# Side-chain recognition between a minibinder and thymidine kinase

Thymidine kinase is the enzyme that phosphorylates thymidine in the nucleotide salvage pathway. The site addressed here was a largely helical surface where acidic side chains lay among aromatic and aliphatic ones.

Target sequence: MADPSYAPNYDTPEKLPHKSSRGKKGEIQVIYGPMFSGKSTELLRRIRRYRVRNDSCILLKTKDNRYANDEDKVVTHDLFNFLDAFSCDSLYESDVVSDTHDVIGIDEGQFFPDIIPFVEDMANRGKIVIVACLDSDFRREPFGTICQLIAKAERVTKLCSICHYCKGDAAFTARLSSEQAVKVIGGADKYKPVCRTCFFSHGHVV

Starting binder sequence: QSYPELLFDLFMKMYEKFQKTKDKRKKKRYTNTMQYLYDYFDQLYGHPGASEKAKEMRKEMKRLVKEAKAQ

The two are predicted to dock like this:
């Protein structure tokens, strides 16, 4: 019986690019889906594979830990003790440090306004850049430049969560409060994963 | 702060780093970053409908990246 955390994803054993000192090829990988879909866990799982072959890896994350996915909180905390991590408001704050690494992980990519030029720049330098991000907000409207980012990626993986109400697959993030601001600080206390049917039947609308 | 202002501020921070370092490899890296930021800004605001402020930012970024590449 397949455990959902172990379910095969036919684009999850991604091919490791040929490692060559000449013509090193970078790439952009995007992991997206609703809150609580395991995006951060998948990001760190991929980084672990690159570390096994002695690639140096760094994790870029927002300075505001209140956006952290509660489902992944324990896993990401434990792994931060073994990874270089850089907290920033813009990804280009990390330019010098990130340039010393072969693989760059970016958690919560939707919150970095410079994500497109940064990720392209690093990939063009021959680096593997892996972005975990939300694709849409609580109204099911796209986040900023994530659609553009997906168009530039060699690999794209959408994850689903478990619906708060019906326990089926959930593709969407719903907000429990009536606040209309796109960026509302909160985690599991303010946001729930929901499927399409439950999104509409429980009054989660724009 | 508007998005063109944010991108321009990022560019100017890279230019400041370019000016401060004496390491030629770092200078090249900062110049490449400036080029990518300018190209992205140009993609968004390099059209006749852009605000006059964005047009001036674009012009200045173009001038500075050319200057950095000439060194």
């Amino acid at each position: 019986m397949a455990d959902p955390s172990y379910a095969p994803n036919y684009d999850t054993p991604e091919k490791l690019p040929h490692k060559s000192s000449r013509g090193k090829k970078g790439e952009i990988q995007v992991i997206y889906g609703p809150m609580f879909s395991g995006k951060s866990t998948e990001l760190l799982r991929r980084i672990r594979r690159y570390r096994v072959r002695n690639d140096s890896c760094i994790l870029l994350k927002t300075k505001d830990n209140r956006y952290a996915n509660d489902e992944d909180k324990v896993v990401t905390h434990d792994l931060f003790n073994f990874l270089d991590a850089f907290s920033c408001d813009s990804l280009y704050e990390s330019d010098v440090v990130s340039d010393t690494h072969d693989v760059i992980g970016i958690d919560e990519g939707q919150f970095f306004p410079d994500i497109i030029p940064f990720v392209e720049d690093m990939a063009n330098r021959g680096k593997i850049v892996i972005v975990a991000c939300l694709d849409s907000d609580f109204r099911r409207e796209p986040f900023g430049t994530i659609c553009q980012l997906i168009a530039k990626a060699e690999r794209v993986t959408k994850l689903c969560s478990i619906c708060h109400y019906c326990k089926g697959d959930a593709a969407f993030t719903a907000r429990l409060s009536s606040e209309q601001a796109v960026k509302v600080i909160g985690g599991a206390d303010k946001y729930k994963p929901v499927c399409r049917t439950c999104f509409f039947s429980h009054g989660h609308v724009v | 702060q508007s998005y063109p202002e944010l991108l321009f501020d990022l560019f100017m921070k890279m230019y400041e780093k370019f000016q401060k370092t004496k390491d030629k490899r770092k200078k090249k890296r900062y110049t490449n970053t400036m080029q990518y930021l300018y190209d992205y800004f140009d993609q968004l605001y390099g059209h006749p409908g852009a605000s006059e402020k964005a047009k001036e930012m674009r012009k200045e970024m173009k001038r500075l990246v050319k200057e950095a590449k000439a060194q």

The 71-residue binder met this site with two helices. On helix 1, Y3 and L6 rested against the target's loop residue P113, L10 against target D114, and M14 against target Y92. Helix 2 ran from R29, paired with target D95 and D99, to Y40, which lay on target I116 and P117. Below, every residue numbered above 71 belongs to the target.

All structures and binding outcomes were computed, not measured. Each candidate was made from the working design, the best up to that point, and compared with it.

Candidate 1. The verdict on Y30M was an impaired binder, as predicted from its modelled complex. The helix 2 tyrosine had lain against target V96, and the methionine variant could not be placed reliably. A flexible chain may have been a poor substitute for a broad, rigid ring against the valine.

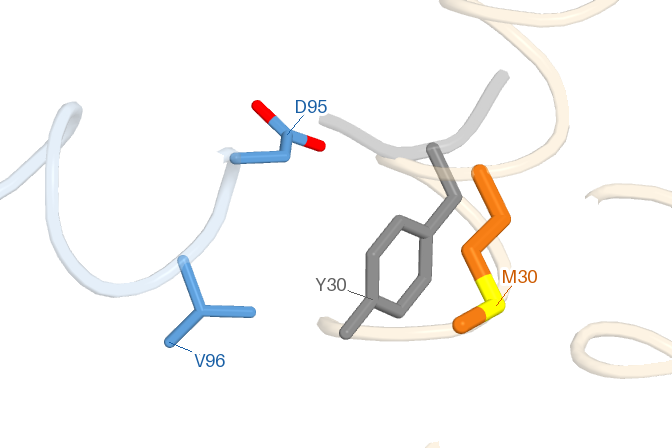
Y30M near target D95 and V96, with the old side chain in gray, the new one in orange and target residues in blue. Dashes in these pictures mark polar contacts in a single prediction; the description keeps to bonds found in a majority of the models.

Candidate 2. The E16K/Y40H variant was predicted to bind the target worse. Binder E16 had made no consistent contact, whereas Y40 had covered target I116 and P117. No dependable binding mode emerged. The smaller, more polar histidine was the likelier cause, although the charge reversal on helix 1 was not tested separately.

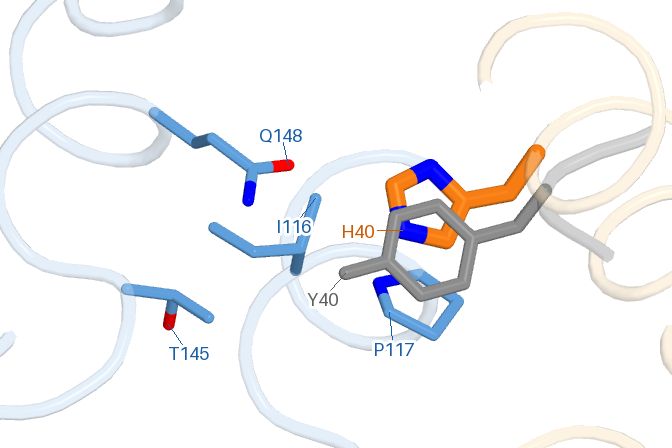
Y40H with target I116, P117, T145 and Q148.

Candidate 3. The computed effect of L6A/L10H on binding was detrimental. These helix 1 leucines had touched target P113 and D114, respectively, and without them the binder's position was uncertain. Both edits removed aliphatic surface facing the loop, so either could have been responsible.

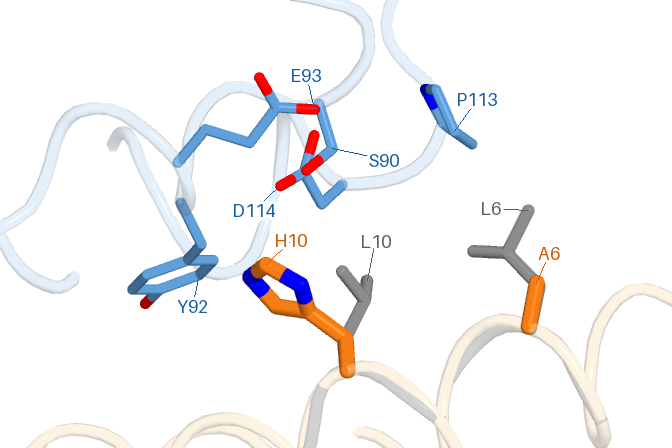
L6A/L10H superposed on the earlier pose, with target S90, Y92, E93, P113 and D114.

Candidate 4. The model suggested that T33K left affinity far higher than before. The helix 2 threonine had touched target Y92 and hydrogen-bonded to D121 and R125. Lysine gave up those bonds, lay along Y92 and D95, and formed a salt bridge with D95. Its long hydrocarbon stem and charged tip appeared to suit an aromatic ring bordered by acids. Elsewhere, binder L10 reached P113, Y40 reached Q148, and Q43 hydrogen-bonded to K152, so the benefit may have been spread across the interface. This became the working design.

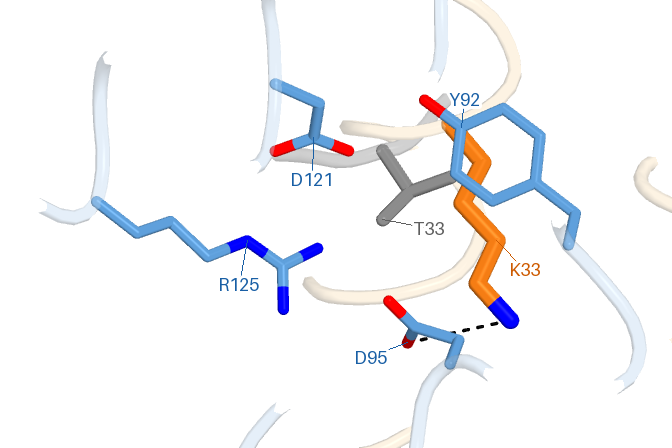
T33K with target Y92, D95, D121 and R125.

Candidate 5. For Y36T/Y40H, the computed verdict was a severely impaired binder. Binder Y36 had spanned target P117, E120 and D121 and hydrogen-bonded to N124, while Y40 had met I116, P117 and Q148. The variant had no trustworthy placement. Shrinking side chains on successive turns of helix 2 probably removed too much contact surface, though their shares could not be separated.

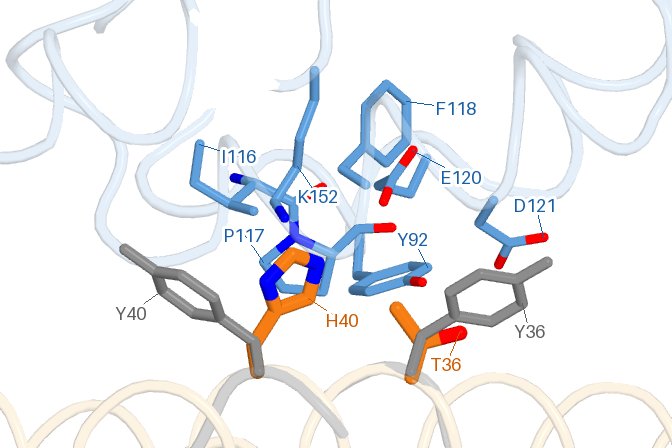
Y36T/Y40H superposed on the earlier pose, with target residues including I116, P117, E120 and D121.

Candidate 6. The L37Y variant was expected to bind much worse. The leucine had sat against target P117, and no well-defined complex was obtained with tyrosine. A larger, rigid side chain in the middle of the binding face may have been hard to accommodate.

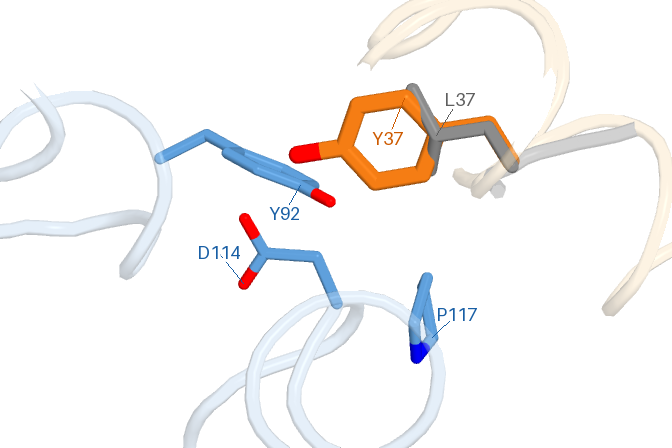
L37Y overlaid on the earlier pose, with target Y92, D114 and P117.

Candidate 7. The predicted effect of L10I on binding was favorable. Isoleucine kept the leucine's contacts with target P113 and D114 and added S90 and Y92. Since the two residues are isomers, the gain presumably came from shape, with the branch moved nearer the backbone. Binder M14 also regained Y92, and the salt bridges rearranged: K17 took over D95 from R29 and K33, while K33 paired with D99. The bond from Q43 to K152 was lost. L10I joined T33K in the working design.

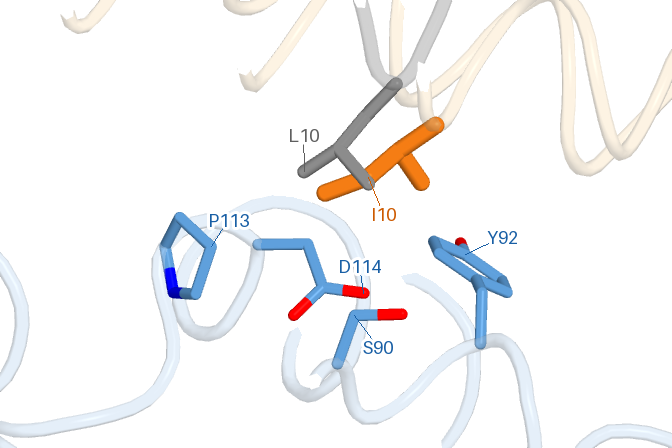
L10I with target S90, Y92, P113 and D114.

Candidate 8. Modelling suggested that I10D/K33R left affinity far lower than before. Binder I10 had fitted among target S90, Y92, P113 and D114, and K33 had bridged D99 and D121 close to R125. The variant's orientation was unresolved. Aspartate could have been repelled by D114, and the bulkier arginine by R125, but neither effect was isolated.

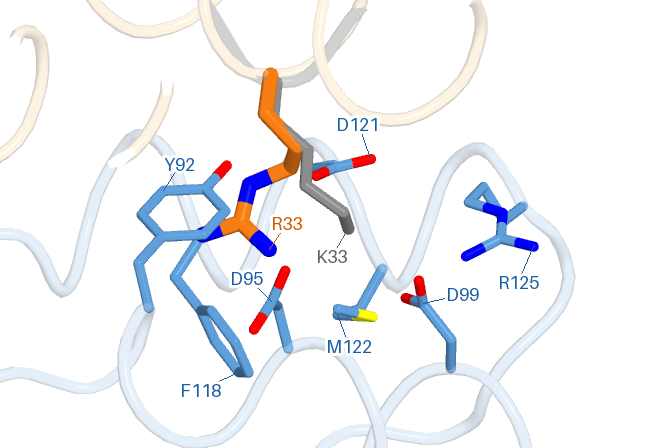
K33R superposed on the earlier pose, with target residues including Y92, D95, D99, D121 and R125.

Candidate 9. Y3L gave what was predicted to be a greatly impaired binder. Near the start of helix 1, the tyrosine had both leaned on target P113 and hydrogen-bonded to its backbone. A leucine side chain cannot make that bond, and the variant found no convincing fit. With its neighbors unchanged, this end of the helix may have depended on a polar anchor.

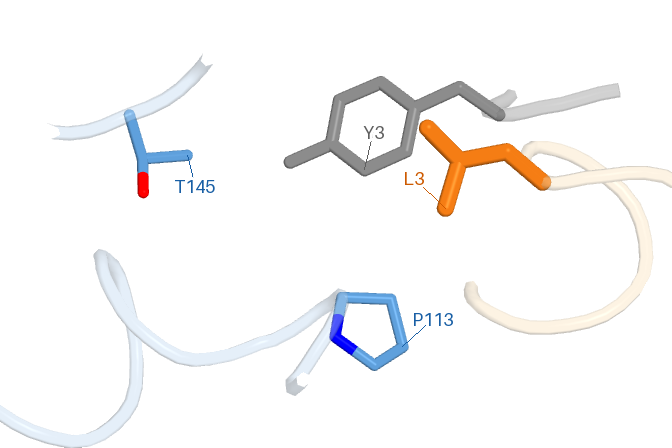
Y3L with target P113 and T145.

Candidate 10. The L37E variant bound far worse in the model. The leucine had lain between target Y92 and P117, and the glutamate variant could not be positioned with confidence. Burying a carboxylate between those rings, near the acidic D114, would probably have been costly.

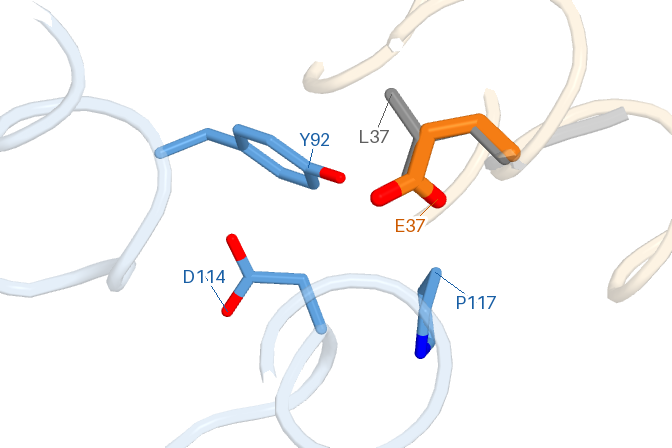
L37E overlaid on the earlier pose, with target Y92, D114 and P117.

Candidate 11. The modelled effect of L44P on binding was strongly detrimental. The leucine had only grazed target Q148, and proline made no lasting contact, a difference too small to explain the result. Proline lacks the amide hydrogen needed for helical hydrogen bonding, so it may have distorted helix 2 one turn beyond Y40.

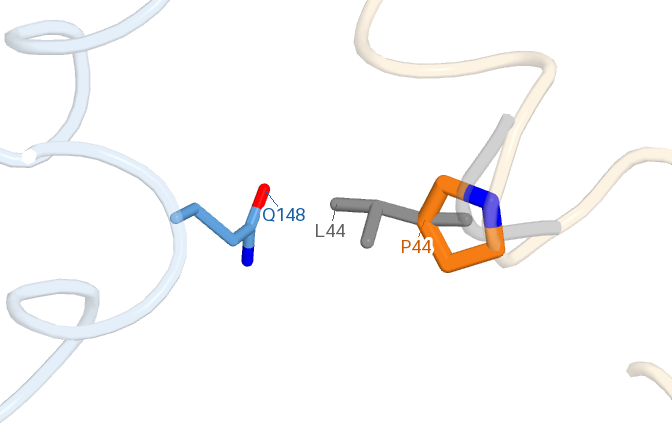
L44P with target Q148.

Candidate 12. The model suggested that Y3L/L6Q raised affinity. Both new side chains still touched target P113, although the backbone hydrogen bond was gone. Binder L7 came against D114, and I10 withdrew from P113. Because Y3L alone had fared badly on the same working design, the rescue could be traced to L6Q, whose effect beside tyrosine remained untested. The contacts did not clearly explain this reversal. Both edits were carried forward.

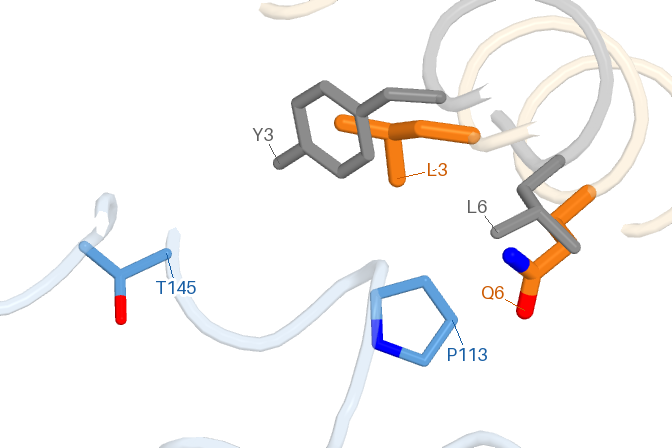
Y3L/L6Q with target P113 and T145.

Candidate 13. The predicted verdict on L37M was an equivalent binder. Methionine preserved the contacts with target Y92 and P117 and added D114, while binder L7 shifted from D114 to P113. A flexible nonpolar chain of similar volume apparently served as well, and the working design kept leucine.

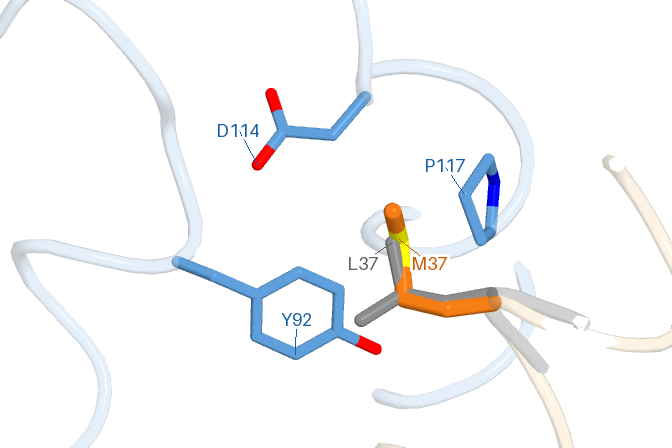
L37M with target Y92, D114 and P117.

Candidate 14. The K33I variant was predicted to bind about the same. Isoleucine stayed against target Y92 and D95, losing the salt bridges to D99 and D121 but also the like-charge approach to R125. Binder R29 replaced K17 as the partner of D95, and Y36 left P117. These changes may have offset one another, suggesting that aliphatic contact at position 33 could suffice without a charge. Lysine was retained.

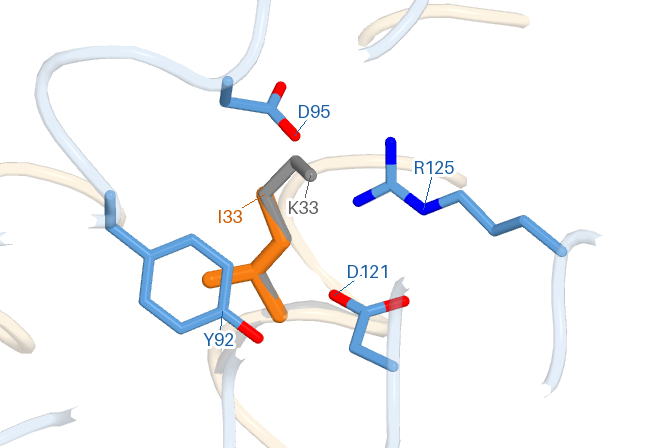
K33I with target Y92, D95, D121 and R125, the old binder superposed on the new pose.

Candidate 15. The expected effect of L3V/K33F on binding was highly detrimental. The shorter valine no longer held target P113. Phenylalanine touched Y92, D114, P117, F118 and D121 but forfeited the lysine's salt bridges, while binder L37 lost Y92 and K17 lost D95. As isoleucine had been tolerated without a charge, ring bulk or the lost contact at position 3 seemed the likelier fault.

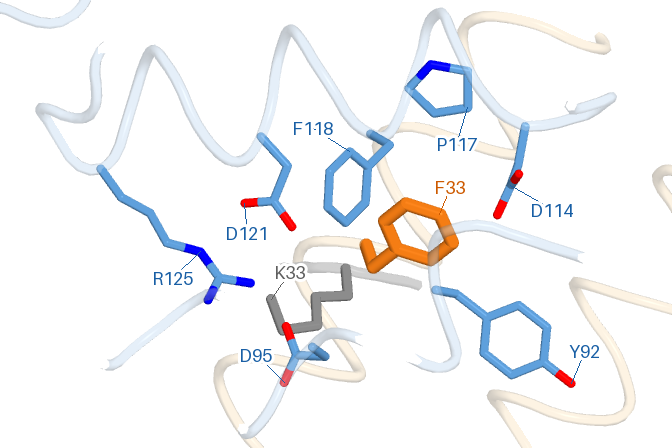
K33F with target Y92, D95, D114, P117, F118, D121 and R125.

Candidate 16. According to the model, K17R/Y36F left affinity much lower. Arginine kept the salt bridge to target D95, and binder K33 gained one there. Phenylalanine still covered P117, E120 and D121, but lacked the hydroxyl that had bonded to N124. That bond was the evident loss and a plausible cause, although a cost from K17R could not be excluded.

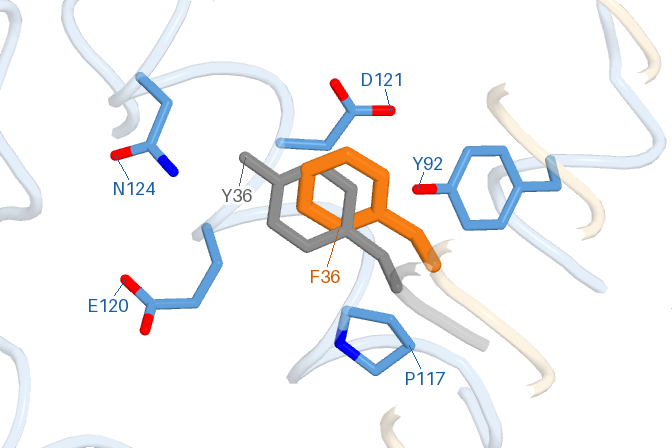
Y36F with target Y92, P117, E120, D121 and N124.

Candidate 17. For Y40I, the prediction was a severely impaired binder. The tyrosine's contacts with target I116 and P117 gave way to an ill-defined complex. Hydrophobicity alone seemed insufficient here, since isoleucine, like the histidine tried earlier, lacked tyrosine's reach.

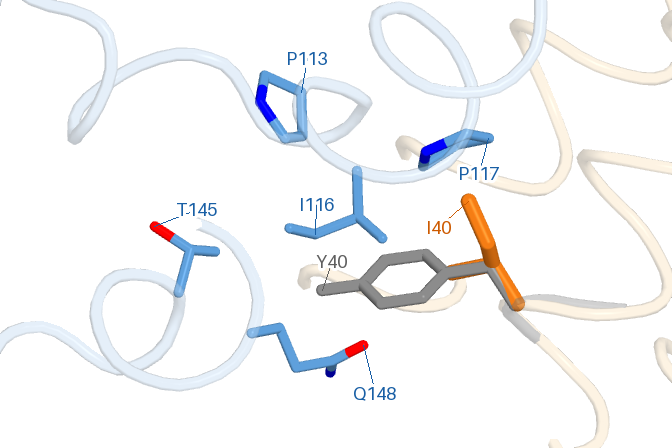
Y40I superposed on the earlier pose, with target P113, I116, P117, T145 and Q148.

Candidate 18. L37Y, now made on the later working design, was predicted to bind worse. Tyrosine kept target P117 and touched and hydrogen-bonded to D114, but gave up Y92. Binder K17 lost its salt bridge to D95, and K33 switched from D99 to D95. The new hydrogen bond apparently did not repay the disturbed fit.

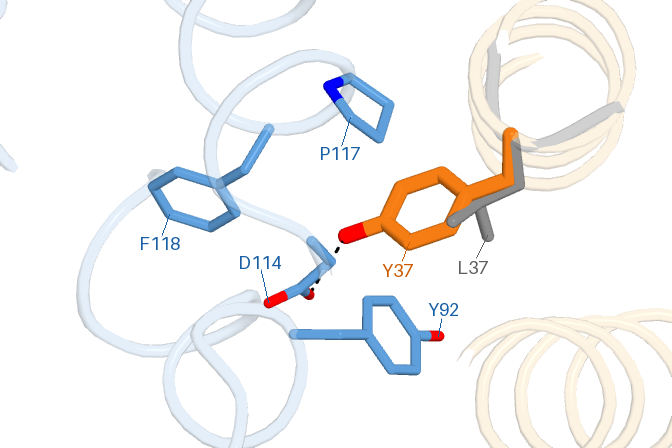
L37Y with target Y92, D114, P117 and F118, the old binder superposed on the new pose.

The best design overall was candidate 12, carrying Y3L/L6Q/L10I/T33K. It was predicted to bind far better than the start, and its interface was modelled with confidence.

Final binder sequence: QSLPEQLFDIFMKMYEKFQKTKDKRKKKRYTNKMQYLYDYFDQLYGHPGASEKAKEMRKEMKRLVKEAKAQ

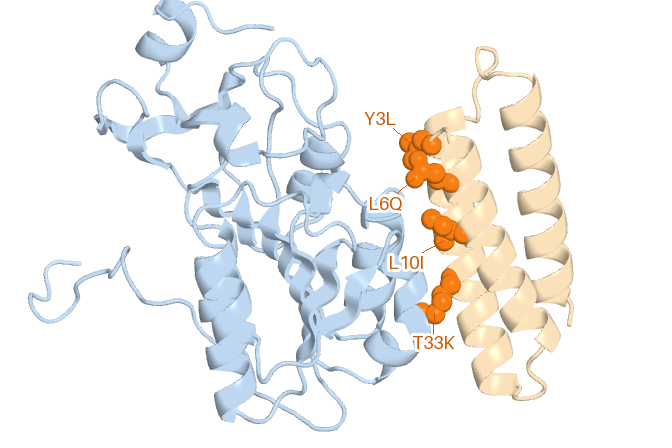
The whole final complex, with the target in pale blue, the binder in pale orange and side chains that differ from the start as orange spheres.

The predictions favored a binder that covered target Y92, P113 and P117 with closely fitting side chains and met the surrounding acids with lysines, as K17 and K33 did. At the center, they preferred isoleucine at binder position 10 and leucine or methionine at 37. Position 33 accepted lysine or isoleucine about equally. Tyrosine was best retained at 30 and 40, and probably at 36, where its hydroxyl reached target N124. Positions 3 and 6 had to be considered together, because leucine at 3 was favored only alongside glutamine at 6.

The predictions disfavored glutamate or tyrosine at 37, methionine at 30, a shorter side chain at 40 and proline at 44. Less certainly, since the evidence came from paired edits, they also argued against histidine or aspartate at 10 and arginine or phenylalanine at 33.